# Recognition of a prepilin-type domain by a minibinder

The target was a prepilin-type cleavage/methylation domain-containing protein, possibly a single domain of it: MAITQAMCTSFKTELLQGVHNFYNGSGGGSAGTGATFKIALYTSSATLGATTTAYATTNETTGTAYNAGGNSLTNVTPTSSGTTAFTDFADTTWSTSTITARGALIYNSTQSNKAVAVLDFGSDKSSSSGDFTIQFPTADSSNAIIRIA

The starting binder had 88 residues: QQIENLHFFSFMEEKDKKDKDKDKKKDKKDKDKKDKDKDKGRSRSHTIYLFQSEDMLERLKKRLLKKYPKDADRLRKQYDRVLAAMRQ

Structure prediction before any mutation:
Amino acid sequence: MAITQAMCTSFKTELLQGVHNFYNGSGGGSAGTGATFKIALYTSSATLGATTTAYATTNETTGTAYNAGGNSLTNVTPTSSGTTAFTDFADTTWSTSTITARGALIYNSTQSNKAVAVLDFGSDKSSSSGDFTIQFPTADSSNAIIRIA
Amino acid sequence: QQIENLHFFSFMEEKDKKDKDKDKKKDKKDKDKKDKDKDKGRSRSHTIYLFQSEDMLERLKKRLLKKYPKDADRLRKQYDRVLAAMRQ
């Protein structure tokens, strides 16, 4: 059983099909309405990686202040700098939680819970009546979590 | 792929929950309950910082050293480990 960090292969295909809209909001004109992406947490017993195609509950983290499916994310509307396009998310927190996670899955809840990316934290991370926070990278052309260069 | 170069810096913080009962100056008979007033409620928070570059790791180290000066030794040790892993 392993969590292997990856941008999911199906996500890359689905980008070419126009499935995933990272716009922040509803007023994007021809860009349409951005999807709601979510991040779910998983224990060290989970198997996730490049071949993961969708959210599943198997070995999802449980605990105080954590609900199945995880947190909804706030999109950073895609843009470019130079010749690199990028998007990212705002930070997310499980407040006053008692949970343990070894990794995470980012997925598109608007589009049938299709997987985006798997994060491998490298070891168990935990909170106990405290905040569990994931701070996403700076949203710029060098650091953003999703970049096309 | 870009996400394969994503690195993590994690910071765990333990705090005693503030004893809101410190204002109970009416503990005229609470001397015999000293262990009860020592609240065992410790909280643990964990922040996982995602980043892709050494420049961002350096900025993170500087920010965390300012915010948590009492944790400087363990912050510098994790910085060294993460930096070494990035350079392998």

The site centred on a target strand running through D131, T133 and Q135, which paired backbone to backbone with the binder's second strand. Binder I48 and L50 covered a hydrophobic surface including target F121, F132, I134 and F136. The binder's N-terminal loop lay against target Q5 to M7, L119 and I145, while the loop after its second strand met target N143 and A144.

All structures and binding outcomes described here were predicted computationally, not measured. Each variant was made from, and compared with, the best design so far, called the baseline.

## The paired strand and the loop beyond it

The first variant combined E4->A, F8->Q, I48->T and Y49->L. E4 had grazed target Q5, F8 had touched target Q5, D120 and F121, I48 had rested on target F121, K125 and F132, and Y49 on target Q135. It ranked far worse, and no reliable complex emerged. Making two hydrophobic neighbours of target F121 polar was a plausible cause.

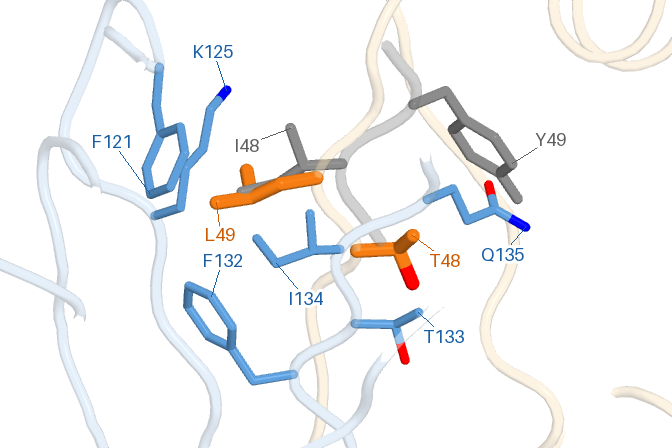
I48->T and Y49->L are shown near target F121, F132 and Q135, with old side chains gray, new ones orange and target residues blue. Only one of the repeated predictions is pictured each time, with dashes for its possible hydrogen bonds; the discussion ignores those that don't recur across predictions.

Next came S43->V, beside target S129, and Q52->R, where glutamine had hydrogen-bonded to the backbone of target N143 and A144. This was a better predicted binder and became the baseline. V43 still touched S129, while R52 kept both bonds and added one to the backbone of target I145. Arginine's reach and multiple donors may have outweighed its closeness to the like-charged target R147, though neither replacement was tested alone.

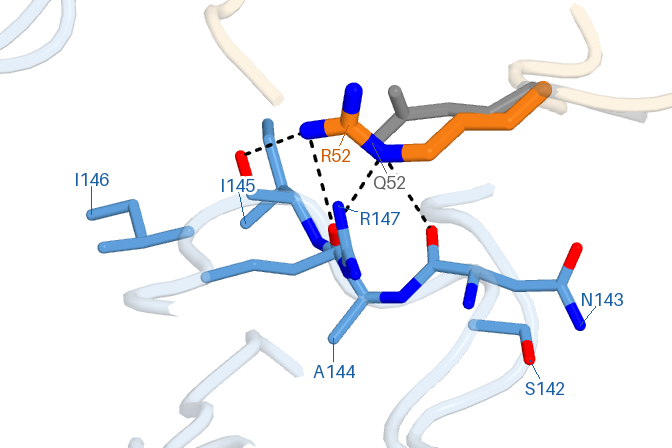
Q52->R is shown beside target S142 to R147.

H46->E and R52->L changed a histidine lying on target K125 and the newly introduced loop arginine. The pair ranked worse. E46 preserved the histidine's contacts, but L52 merely rested against target N143. The likelier cost was leucine's inability to donate side-chain hydrogen bonds.

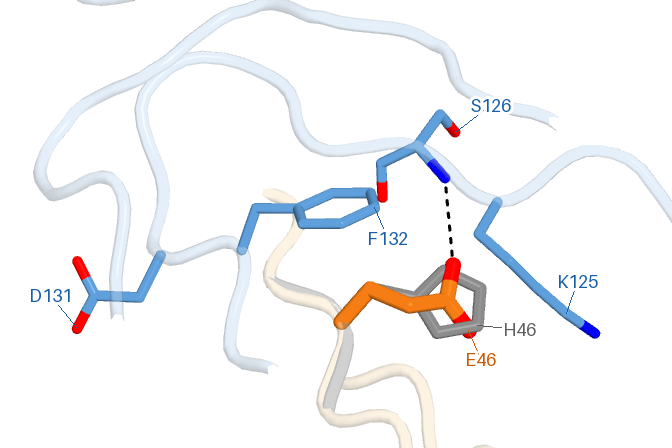
H46->E is shown with target K125, S126, D131 and F132.

## The N-terminal segment and its neighbours

I3->V and L6->F, at two residues touching target I145, were joined by Y49->V over target Q135 and R52->G at the target's N143 loop. The result was a much poorer predicted binder. V3 reached target A117 but lost L119 and I145, F6 added target P137, V49 stayed on Q135, and G52 made no lasting contact. Loosening both binder loops together probably contributed.

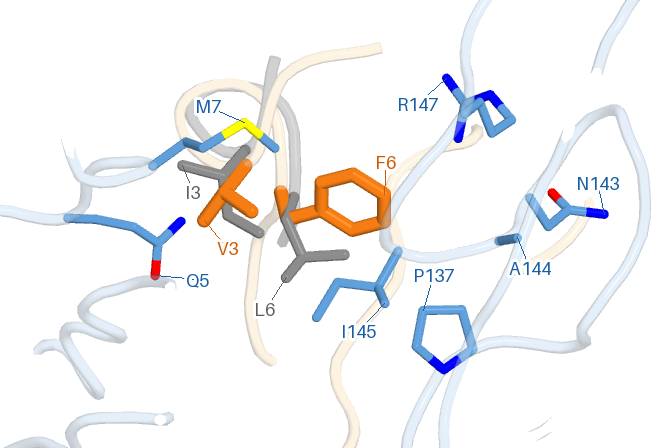
I3->V and L6->F are shown near target Q5, M7, P137 and I145.

Another variant carried L6->F, F8->D, R42->N and S53->H. L6 had touched target I145 and F8 target Q5 and L119 to F121, while R42 and S53 were peripheral. It ranked far worse and could not be placed with confidence. Aspartate may have been unsuited to a hydrophobic patch beside the acidic target D120.

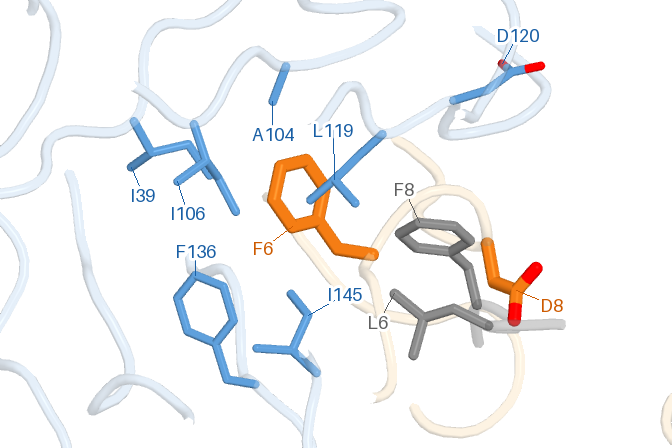
L6->F and F8->D are overlaid on the baseline pose, with target L119, D120, F136 and I145.

L6->S shortened the side chain on target I145, and S45->V replaced a serine bonded to the backbone of target D131. The ranking worsened. S6 kept its backbone bond to target Q5 but left I145, while V45 touched target G130 and D131 without the hydrogen bond. Either loss could have mattered.

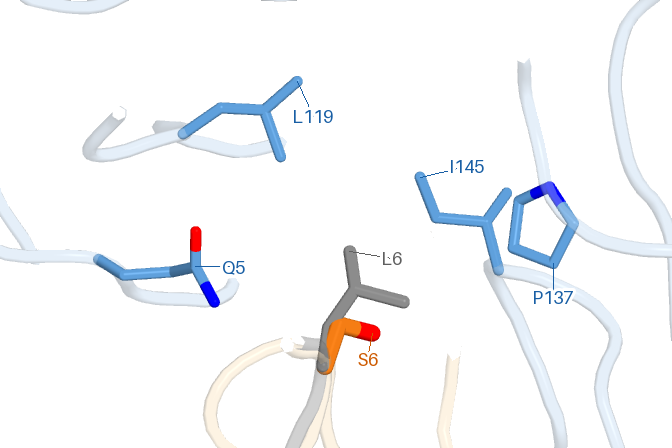
L6->S is shown with target Q5, L119, P137 and I145.

Q2->N, F8->I, M12->L and R44->S followed. Q2 had brushed target M7, F8 had covered the patch around target F121, M12 had lacked a steady partner, and R44 had spanned target S126 to S128. The variant ranked better, and all four replacements entered the baseline. I8 retained only F121, N2 and L12 made glancing contacts, and S44 kept the strand pairing while adding a side-chain bond to the S128 backbone. That bond might have helped, but the contacts did not clearly explain the gain.

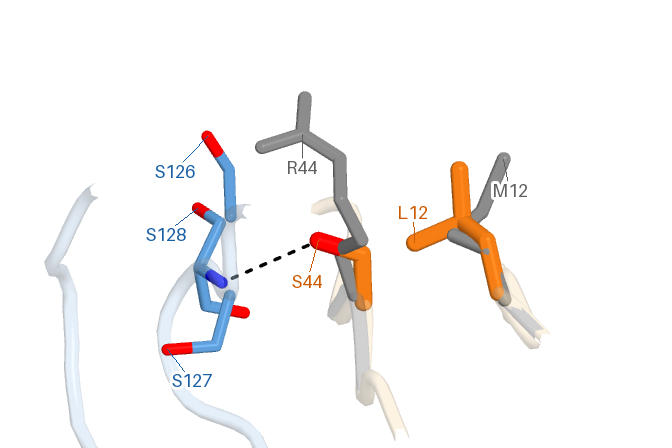
R44->S and M12->L are shown beside target S126 to S128.

L6->G removed the leucine on target I145, while S53->N altered a residue skimming target N143. This made a poorer predicted binder. N53 gained a hydrogen bond to N143, but R52 lost its own, and G6 kept only its backbone bond to target Q5. As with serine at position 6, uncovering I145 was a likely penalty.

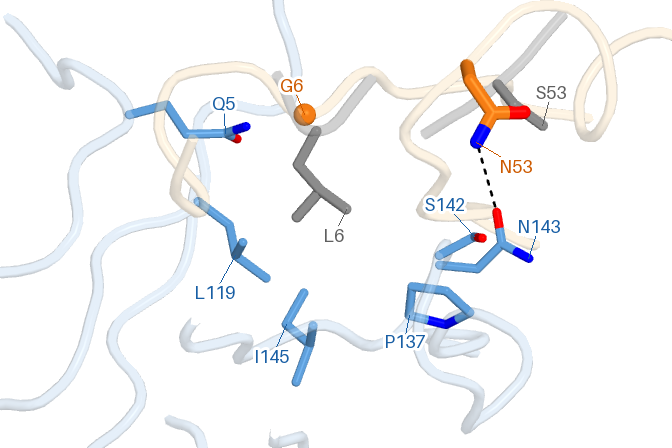
L6->G and S53->N are shown near target Q5, N143 and I145.

## Along the second strand and its flanks

L6->I, S44->Y, H46->Q and M56->E changed residues that had met target I145, S128, K125 and N143, respectively. The variant ranked about the same, so the baseline stood. I6 still covered I145, Y44 lay along target S126 to S128, Q46 added target F132, and E56 hydrogen-bonded to target T138. Preserved strand pairing and hydrophobic cover may explain the tolerance.

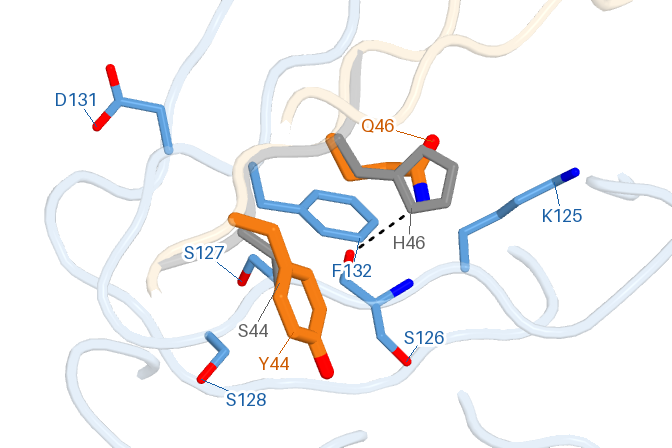
H46->Q and S44->Y are shown with target K125 to S128, D131 and F132.

In the set Q1->R, R42->L, Y49->F and S53->A, only Y49 had made a substantial contact, with target Q135. The variant ranked far worse, with no dependable binding geometry. The tyrosine hydroxyl might have mattered, but the earlier contacts did not account for so large a fall.

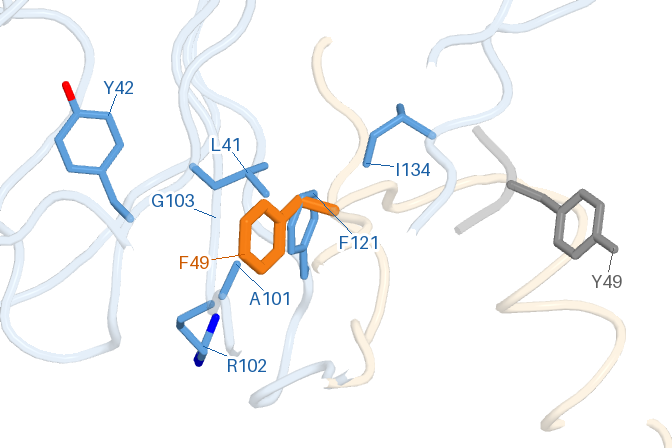
Y49->F is overlaid on the baseline pose, with target Y42, R102, F121 and I134.

I3->L, V43->I, T47->L and I48->T altered residues resting on the target's L119 patch, S129, T133 and F132 patch, respectively. A much poorer predicted binder resulted, and its placement was uncertain. Small, polar threonine may have covered the target's aromatic rings badly, although I48->T was again not isolated.

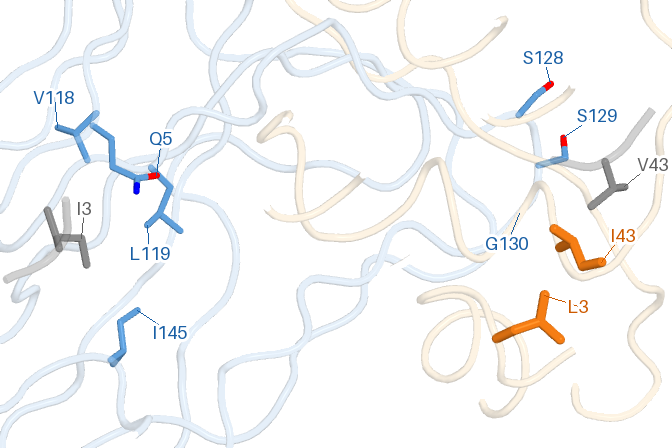
I3->L and V43->I are overlaid on the baseline pose, with target Q5, L119, S129 and I145.

S45->A and R52->Y replaced side chains bonded to the target backbone at D131 and at N143 to I145. This pair ranked far worse. The binder shifted, leaving A45 faintly touching target L119 and I145 and Y52 without a stable partner. The lost bonds had perhaps held the strand in position at both ends.

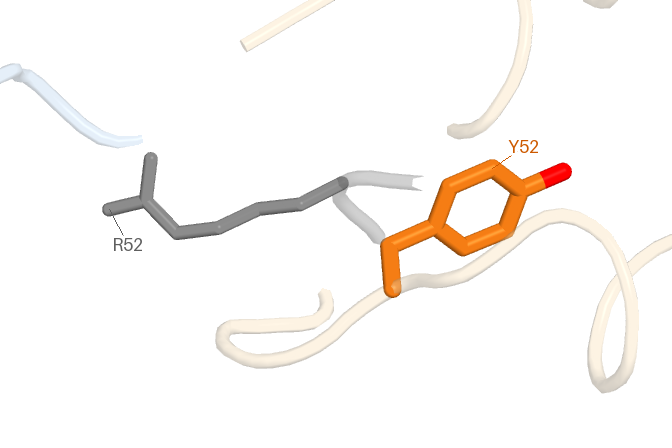
R52->Y is shown with the old binder overlaid on the new pose and no target residue near enough to draw.

S44->R and H46->I changed strand residues paired with target S128 and with target D131 and T133. The ranking was essentially unchanged, and neither was kept. Both lost side-chain hydrogen bonds but maintained the backbone pairing, and I46 touched target S126 and F132. The return of arginine suggested that serine 44 was not essential.

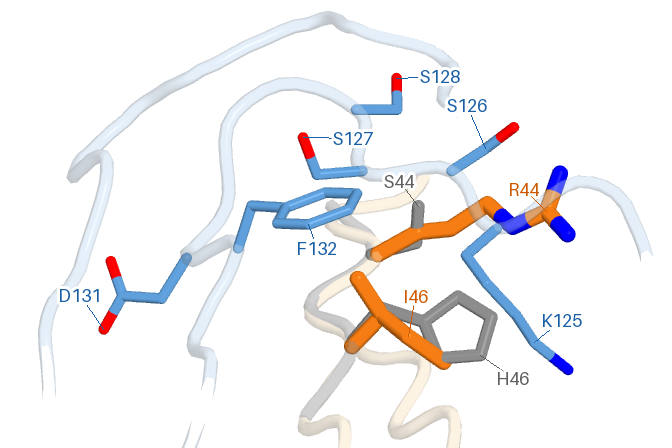
H46->I and S44->R are shown near target K125, S126, S128 and F132.

S44->L, at target S128, was combined with S53->T, at the fringe of target N143. The variant ranked level with the baseline and was not adopted. L44 lay against target S127 and S128, and T53 touched target S142 and bonded to N143, which binder M56 no longer contacted. Position 44 again seemed to act mainly through its backbone.

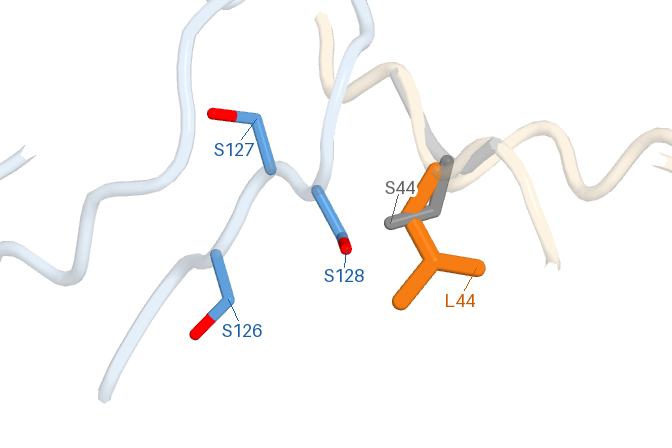
S44->L is shown beside target S126 to S128.

## The hydrophobic patches

I3->R, L6->M, I48->F and S53->H changed both N-terminal residues on target I145, the isoleucine on target F121 and F132, and a serine near target N143. The design ranked far worse and gave no trustworthy complex. A charge on one hydrophobic patch or crowding on the other could have been responsible.

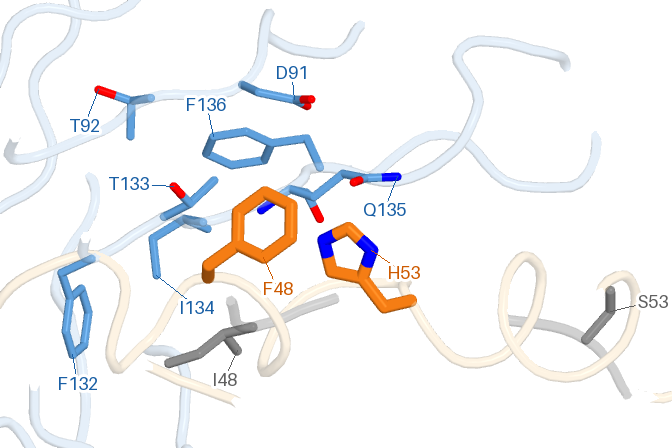
I48->F and S53->H are overlaid on the baseline pose, with target D91, T92 and F132 to F136.

S45->Y, I48->V, Y49->Q and F51->W all lay in the second strand, where the old residues had met target D131, F132, Q135 and, marginally, P137. This was a far poorer predicted binder, with no well-defined pose. Reduced packing at position 48 and loss of the S45 hydrogen bond were possible causes.

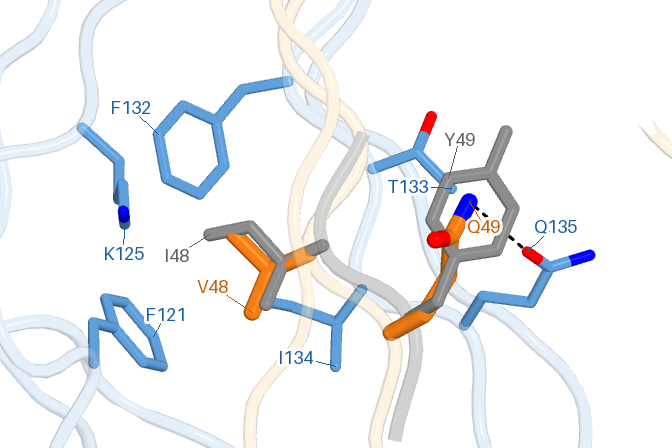
I48->V and Y49->Q are shown near target F121, K125, F132 and Q135.

I3->W, R42->H, S44->N and M56->L changed the isoleucine on target L119 and I145, two residues by target S128, and the methionine on target N143. The variant ranked much like the baseline, which was retained. W3 lost the backbone bond to target Q5 but kept the packing and added target A117, while the other three stayed with their partners. This patch apparently had room for a large ring.

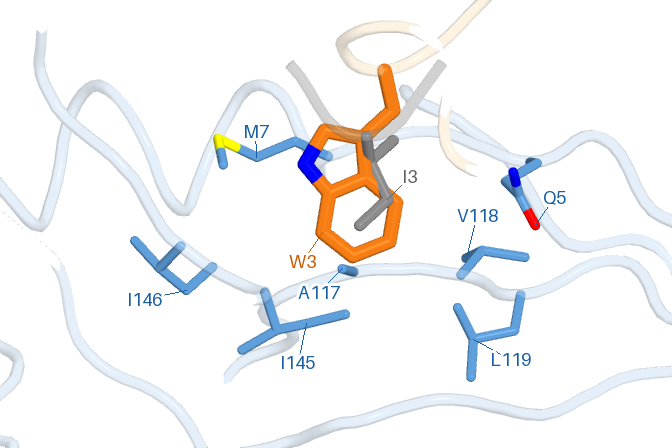
I3->W is shown with target Q5, M7, A117, L119 and I145.

## What the site asks of a binder

The best design ranked better than the start and carried Q2->N, F8->I, M12->L, S43->V, R44->S and Q52->R: QNIENLHIFSFLEEKDKKDKDKDKKKDKKDKDKKDKDKDKGRVSSHTIYLFRSEDMLERLKKRLLKKYPKDADRLRKQYDRVLAAMRQ

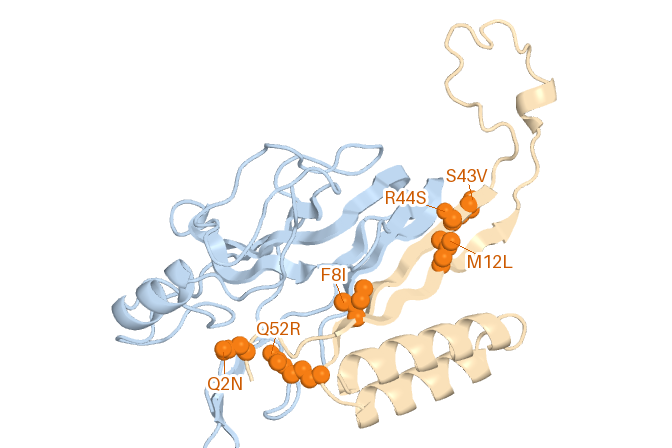
The whole final complex is shown with the target pale blue, the binder pale orange and side chains differing from the start as orange spheres.

The predictions favored a binder strand paired with target S128, D131, T133 and Q135, with I48 and L50 covering the adjacent hydrophobic surface. Every variant that altered binder I48 or Y49 ranked far worse, although always alongside other replacements, and L50 was never varied. Binder positions 44 and 46 accepted diverse side chains while their backbone pairing held.

On the binder's flanks, the predictions favored isoleucine or tryptophan at 3, leucine or isoleucine at 6, a hydrophobic residue at 8, and side chains able to bond to the target backbone, with serine at 45 and arginine at 52. With the caution that replacements came in groups, they argued against polar residues at 8 or 48, very small ones at 6, and giving up the hydrogen bonds at 45 and 52.